Scientist: The target is the Pseudomonas DNA-binding transcriptional activator OsmE, or possibly one domain of it: MYKKILAATFVLATMAGCSNTTVQNPVDYVTYRNEPLVKQVENGMTRQQVLTIGGEPSTTIERKVNPGTCNNYIMTKDGHRQVYHVSFNSDGRVTNKGFMTCEQREKNEKAM

The starting design is a 77-residue minibinder: SAEQQVQINAEQIVQAAEQSKEPPMSDKEFFEHIKSTARNLYGAGEENRYLRRLFIRLVVEFYEKRFGKKLKNYLQQ

Backbone model:
């Protein structure tokens, strides 16, 4: 009966749908550990400090869930492109960074 | 479970560190890197402390197991 199958699918999808978050690959923290943004950027740093470390971001967006801004970067290593983000609070201090885009980070924060 | 996923992540990181062709980090540099990684993976807030601490403990345990024997062999060259 497809109604019962659909209901079970919706219940399962609803439970699994709460996991609509982007998950980082932990191996990336080893692979890219010597990249300046990964190695040198720390929580509490200013926008200017991050600019010195990583250069101009590819894009910058406004954060909605937690006020502030977020920089998108594209790092290149051995011919491969890797996205990375650095988030700032309203005081211009780093609060988060990691191997996802700002947009993916924002989606994760909304899911919290 | 979240604890099982933390264990998987910690094991994968140590395996990747063992197999990496990047210049090796000192033990101190690696430990500082792992503390930073925990904040990025699980969040920096107090509500995330349990998973961060579990992750760090497991990474250290797996690191010592894998590199202790590896370091001993390396020093015997």
């Amino acid at each position: 009966m497809y109604k019962k199958i659909l209901a079970a699918t919706f219940v399962l999808a609803t439970m699994a749908g709460c996991s609509n978050t982007t998950v980082q690959n932990p191996v990336d923290y080893v692979t890219y550990r010597n990249e300046p943004l990964v190695k040198q950027v720390e929580n509490g740093m200013t926008r200017q400090q991050v600019l010195t470390i990583g250069g101009e971001p590819s894009t910058t967006i406004e954060r909605k869930v937690n006020p502030g801004t977020c920089n998108n970067y594209i790092m290149t290593k051995d011919g491969h492109r890797q996205v990375y983000h650095v988030s700032f609070n309203s005081d211009g201090r780093v609060t988060n960074k990691g191997f996802m885009t700002c947009e993916q980070r924002e989606k994760n924060e909304k899911a919290m | 479970s979240a604890e099982q996923q933390v264990q998987i992540n910690a094991e994968q990181i140590v395996q990747a560190a063992e197999q990496s062709k990047e210049p090796p980090m000192s033990d101190k540099e690696f430990f500082e890197h792992i503390k930073s990684t925990a904040r990025n993976l699980y969040g920096a807030g107090e509500e995330n402390r349990y998973l961060r601490r579990l992750f760090i403990r497991l990474v250290v345990e797996f690191y010592e197991k894998r590199f202790g024997k590896k370091l001993k062999n390396y020093l015997q060259q």

How does it sit?

Colleague: All the structures and binding outcomes here are computed, not measured. The binder's first helix lays N9, Q12, I13 and A16 across a nonpolar patch formed by target P26, V27 and V30. The following loop gathers around target R33, with binder E22 also reaching target N34 and K77. In the second helix, binder H33, T37, N40 and L41 surround target Y29.

Scientist: How would you classify the mutation Q12M?

Colleague: As affinity-enhancing, in the prediction. Glutamine in the first helix rests against target P26, while methionine reaches V27 too. A flexible, nonpolar side chain probably suits that patch better. This mutant becomes the parent sequence.

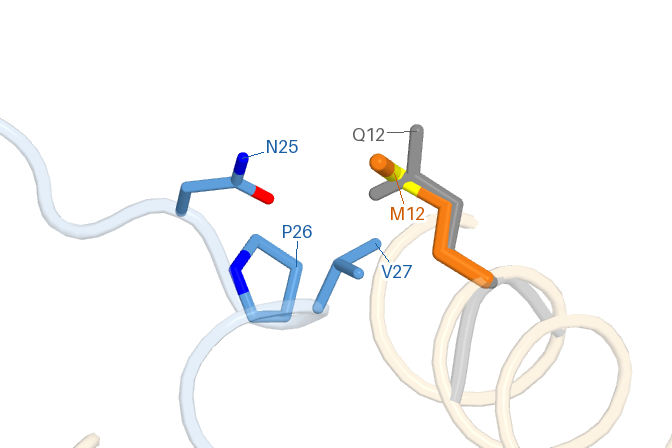
Q12M beside target N25, P26 and V27, with the old side chain gray, the new one orange and target residues blue. Only one of the repeated predictions is pictured each time, with dashes for its possible hydrogen bonds; the discussion ignores those that don't recur across predictions.

Scientist: What happens to predicted affinity with Q4F?

Colleague: It falls. Neither side chain, early in the first helix, keeps a steady contact with the target. The binder shifts position, but the contacts don't explain the loss. Q4 stays.

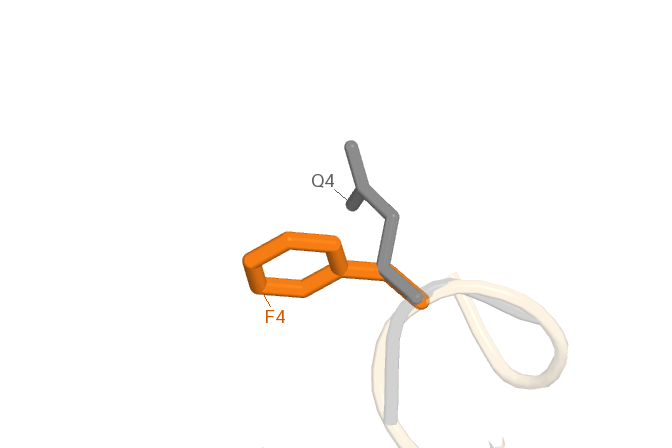
Q4F, with no target residue near enough to draw.

Scientist: Would A2D with A17R hold the target more firmly?

Colleague: No, far less firmly, by prediction. In the parent sequence's first helix, A2 has no lasting target contact and A17 only grazes target V30. The mutant can't be placed reliably, so its contacts are unknown, and neither mutation can be singled out. Both are dropped.

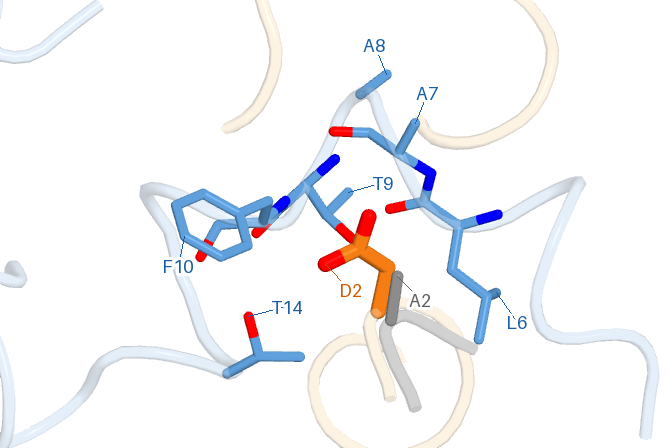
A2D overlaid on the parent sequence's pose, near target L6, A7, A8, T9, F10 and T14.

Scientist: What's the verdict on M25D?

Colleague: Detrimental to predicted binding. The loop methionine lies against target R33, and aspartate forms a salt bridge there instead. The binder shifts, and its E22 also trades packing against R33 for a salt bridge. The charge pairs may not repay the lost packing, so M25 stays.

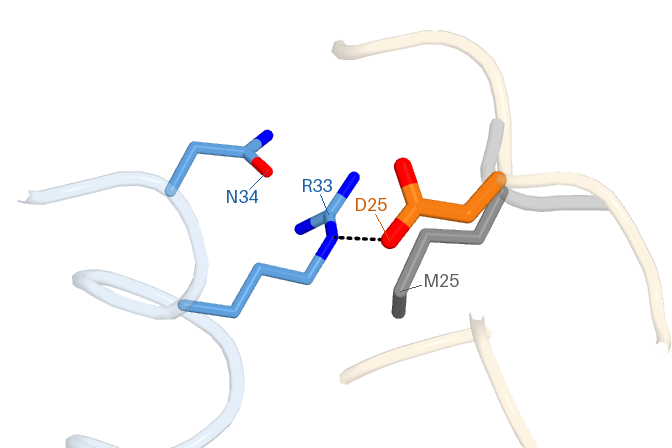
M25D with target R33 and N34.

Scientist: Is N40H enhancing, reducing or neutral?

Colleague: It's predicted to reduce affinity greatly. Asparagine in the second helix fits against target Y29 and K97, whereas the mutant has no dependable bound arrangement. The ring may fit poorly there, and it isn't kept.

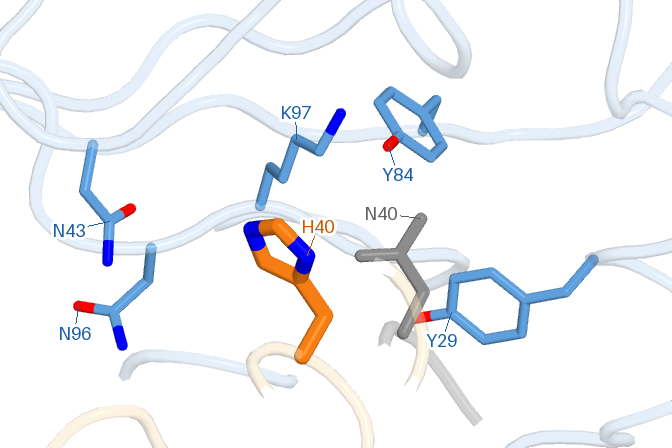
N40H among target Y29, N43, Y84, N96 and K97.

Scientist: How does predicted affinity respond to A16M with E47I?

Colleague: It drops sharply. Binder A16 nestles against target V27 and V30, while E47, in the third helix, has no steady target contact. Methionine might crowd a spot suited to alanine, but the mutant's placement is uncertain and either mutation could be responsible. Neither carries forward.

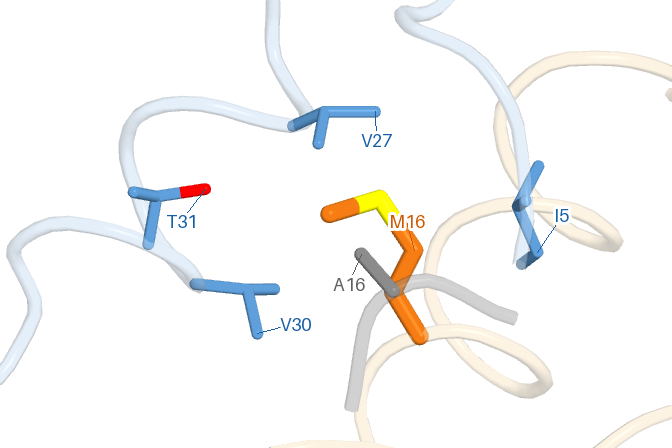
A16M near target I5, V27, V30 and T31.

Scientist: Would N40I give a firmer grip?

Colleague: No, the predicted grip is much weaker. Asparagine's fit against target Y29 and K97 gives way to an unreliable pose. Isoleucine is nonpolar and branches near the backbone, which may be awkward beside the lysine. The parent sequence stands.

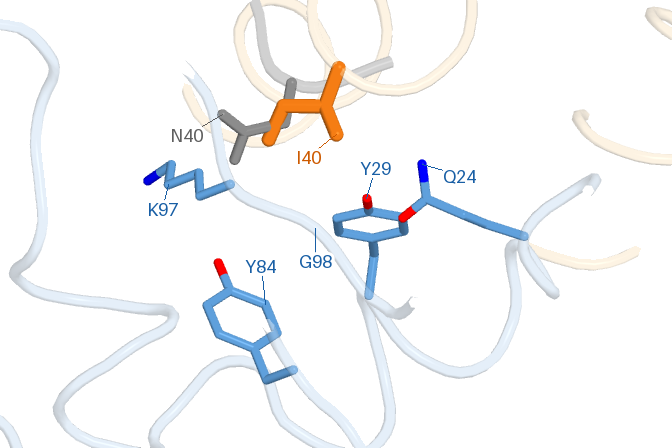
N40I with target Q24, Y29, Y84 and K97.

Scientist: And your verdict on N40D?

Colleague: Highly beneficial, as modelled. Aspartate has nearly asparagine's shape, keeps the packing against target Y29 and K97, and adds a salt bridge to K97. That pairing probably drives the gain, even though the binder shifts and its E22 approaches the like-charged target D78. This mutant is the new parent sequence.

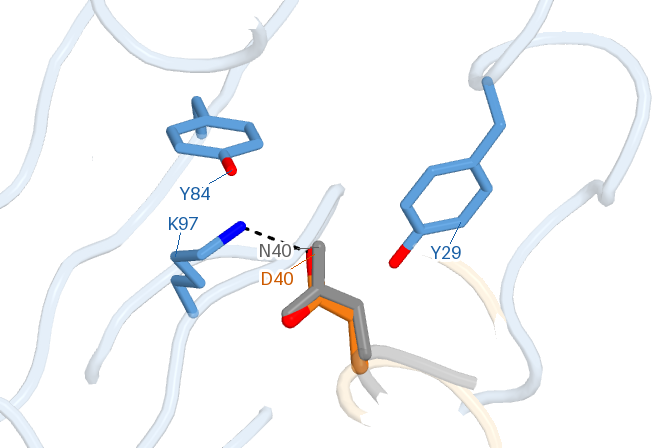
N40D beside target Y29, Y84 and K97.

Scientist: How do you classify D40T?

Colleague: As strongly affinity-reducing, in the prediction. Threonine still touches target Y29 and K97 but cannot form the salt bridge. Binder M12 also loses target V27, and binder L41 loses target Q24. Both charge and shape may matter, and D40 stays.

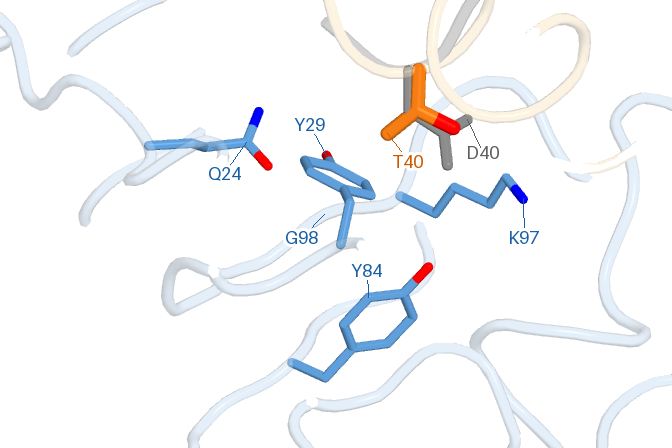
D40T among target Q24, Y29, Y84 and K97.

Scientist: What do A17L and E32H together do to predicted affinity?

Colleague: They raise it. Where alanine only brushes target V30, leucine settles against V30 and R33. In the second helix, E32 has no steady target partner, while histidine hydrogen-bonds to target E42. The close approach of binder E22 to target D78 also disappears. Fuller packing and the new bond could each help, but their shares can't be separated. Both mutations join the parent sequence.

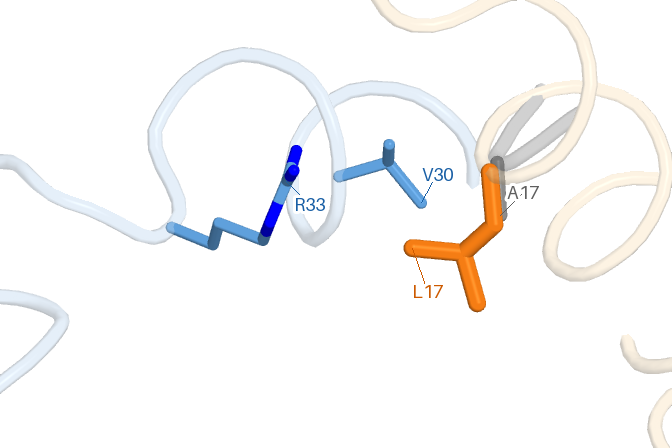
A17L with target V30 and R33.

Scientist: Would the binder hold on more firmly with L17E?

Colleague: No, it's expected to hold about as firmly as before. Glutamate keeps contact with target V30 and replaces packing against R33 with a salt bridge, while binder S20 loses its hydrogen bond to that arginine. The gains and losses seem to cancel, so L17 remains.

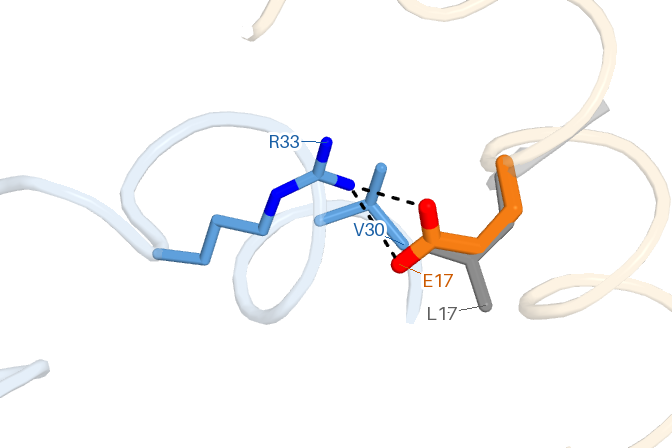
L17E beside target V30 and R33.

Scientist: What's the verdict on M12G with H32Y?

Colleague: Detrimental, by prediction. Glycine gives up methionine's packing against target P26 and V27, leaving only a faint touch on V27, and it tends to destabilize helices. Tyrosine keeps the hydrogen bond to target E42. Binder S20 and S36 lose hydrogen bonds to target R33 and K97, respectively. I suspect the glycine, though this mutant doesn't isolate it. Neither is kept.

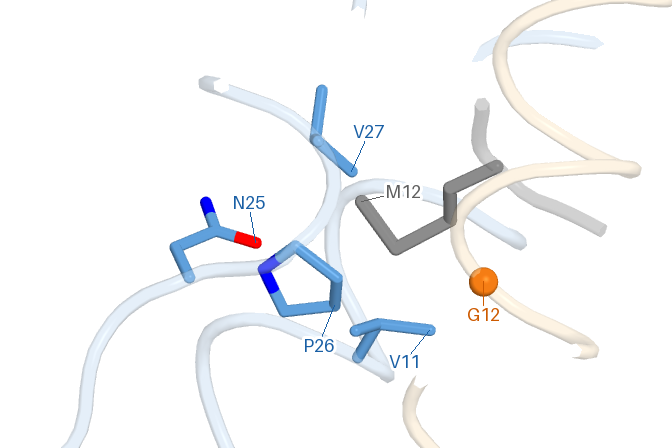
M12G near target V11, N25, P26 and V27.

Scientist: Which class does T37W with A44Q fall into?

Colleague: Affinity-reducing, as computed. Threonine in the second helix touches target Y29, and tryptophan extends to V30 and R33. In the loop beyond, glutamine turns alanine's slight contact with target N43 into packing and a hydrogen bond. But binder M25 leaves target R33, and binder H32 and H33 lose their hydrogen bonds to target E42 and the Y29 backbone. The added bulk may displace more useful contacts than it makes. Both mutations are dropped.

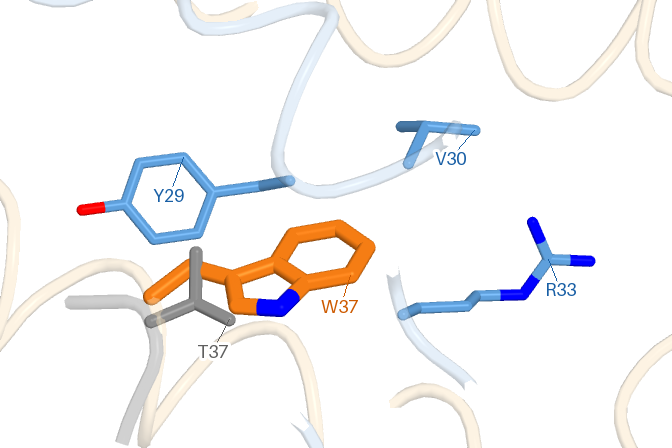
T37W with target Y29, V30 and R33.

Scientist: How does predicted affinity change with D40N?

Colleague: It falls. Asparagine retains the backbone hydrogen bond to target Q24 and the packing against Y29 and K97. The salt bridge to K97 goes, as does binder S36's hydrogen bond to it. With shape so similar, this points to the charge, and D40 stays.

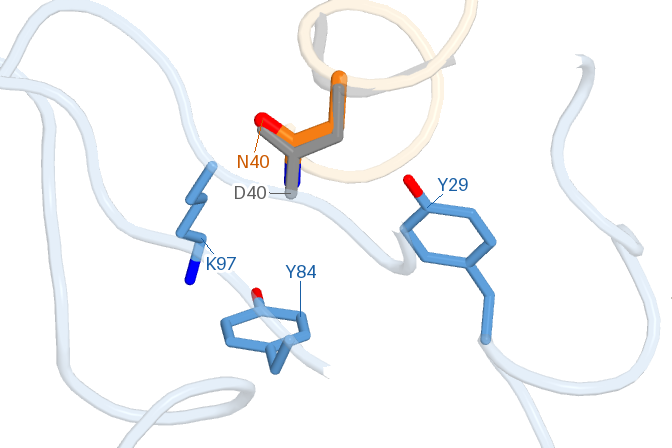
D40N beside target Y29, Y84 and K97.

Scientist: Would L41H tighten the hold?

Colleague: No, it's predicted to loosen it. Leucine in the second helix rests against target Q24 and Y29. Histidine still touches Y29 and hydrogen-bonds to it, but loses Q24. Binder D40 also comes away from target Y29, and binder H32 and S36 lose their bonds to target E42 and K97. The new bond apparently can't replace leucine's fit, so L41 remains.

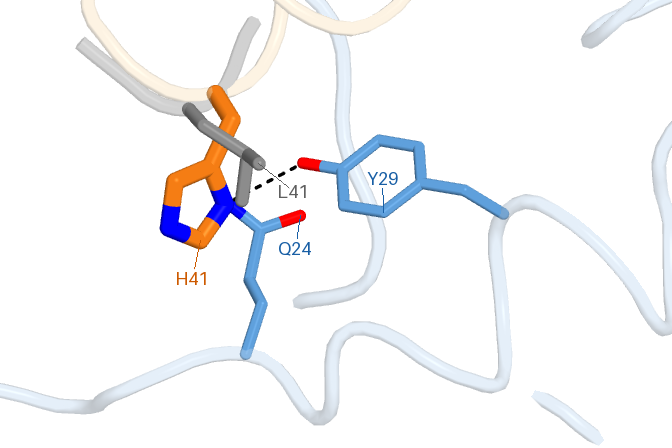
L41H with target Q24 and Y29.

Scientist: Your verdict on N9L?

Colleague: Severely detrimental to predicted binding. Asparagine in the first helix lies against target P26, while the leucine mutant can't be positioned with confidence. The contacts don't explain why, since leucine looks reasonable beside proline. N9 stays.

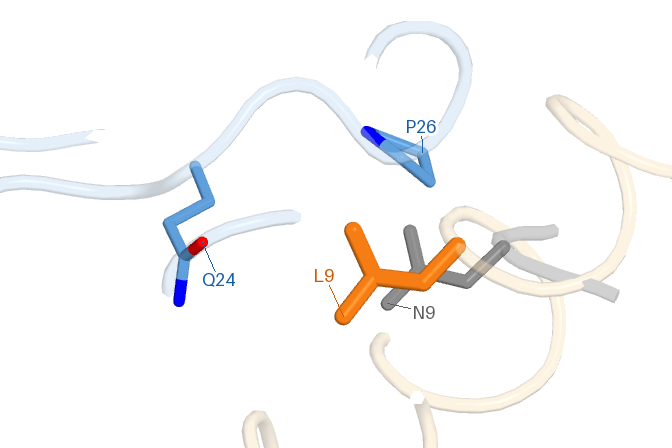
N9L overlaid on the parent sequence's pose, near target Q24 and P26.

Scientist: Which design comes out best overall?

Colleague: The one carrying Q12M, A17L, E32H and N40D. It's predicted to bind far better than the start, with a confidently modelled interface. Its sequence is: SAEQQVQINAEMIVQALEQSKEPPMSDKEFFHHIKSTARDLYGAGEENRYLRRLFIRLVVEFYEKRFGKKLKNYLQQ

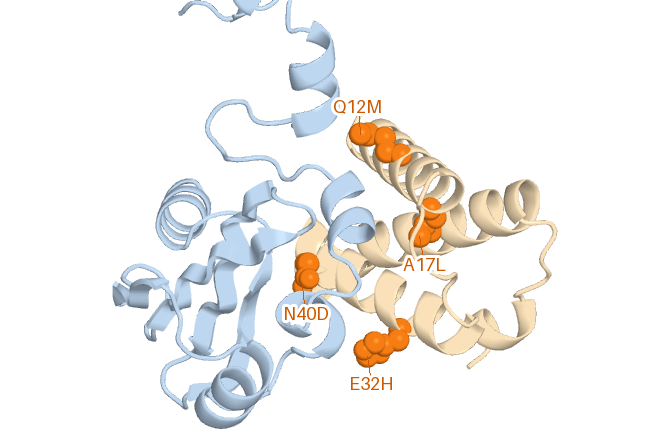
The whole final complex, with the target pale blue, the binder pale orange and side chains that differ from the start as orange spheres.

Scientist: So what does this target want from a binder?

Colleague: The predictions most clearly favor a short, acidic side chain at binder position 40, against target Y29 and K97. Aspartate beats asparagine and threonine there, while histidine and isoleucine fare far worse than asparagine.

Over target P26, V27 and V30, they favor nonpolar binder M12, I13 and a small A16, with N9 retained. Position 17 accepts leucine or glutamate, both reaching target V30 and R33. Around that arginine, they favor nonpolar packing from binder M25, alongside polar contacts from S20, E22 and the P23 backbone. In the second helix, the best design uses H32, H33 and S36 for hydrogen bonds, and T37 and L41 to cover target Y29.

They disfavor phenylalanine at binder position 4, leucine at 9, aspartate at 25 and histidine at 41. Glycine at 12, arginine at 17 and bulk at 16 or 37 also look risky, though that evidence comes from paired mutations. A new salt bridge or hydrogen bond seems to help most when the surrounding packing survives.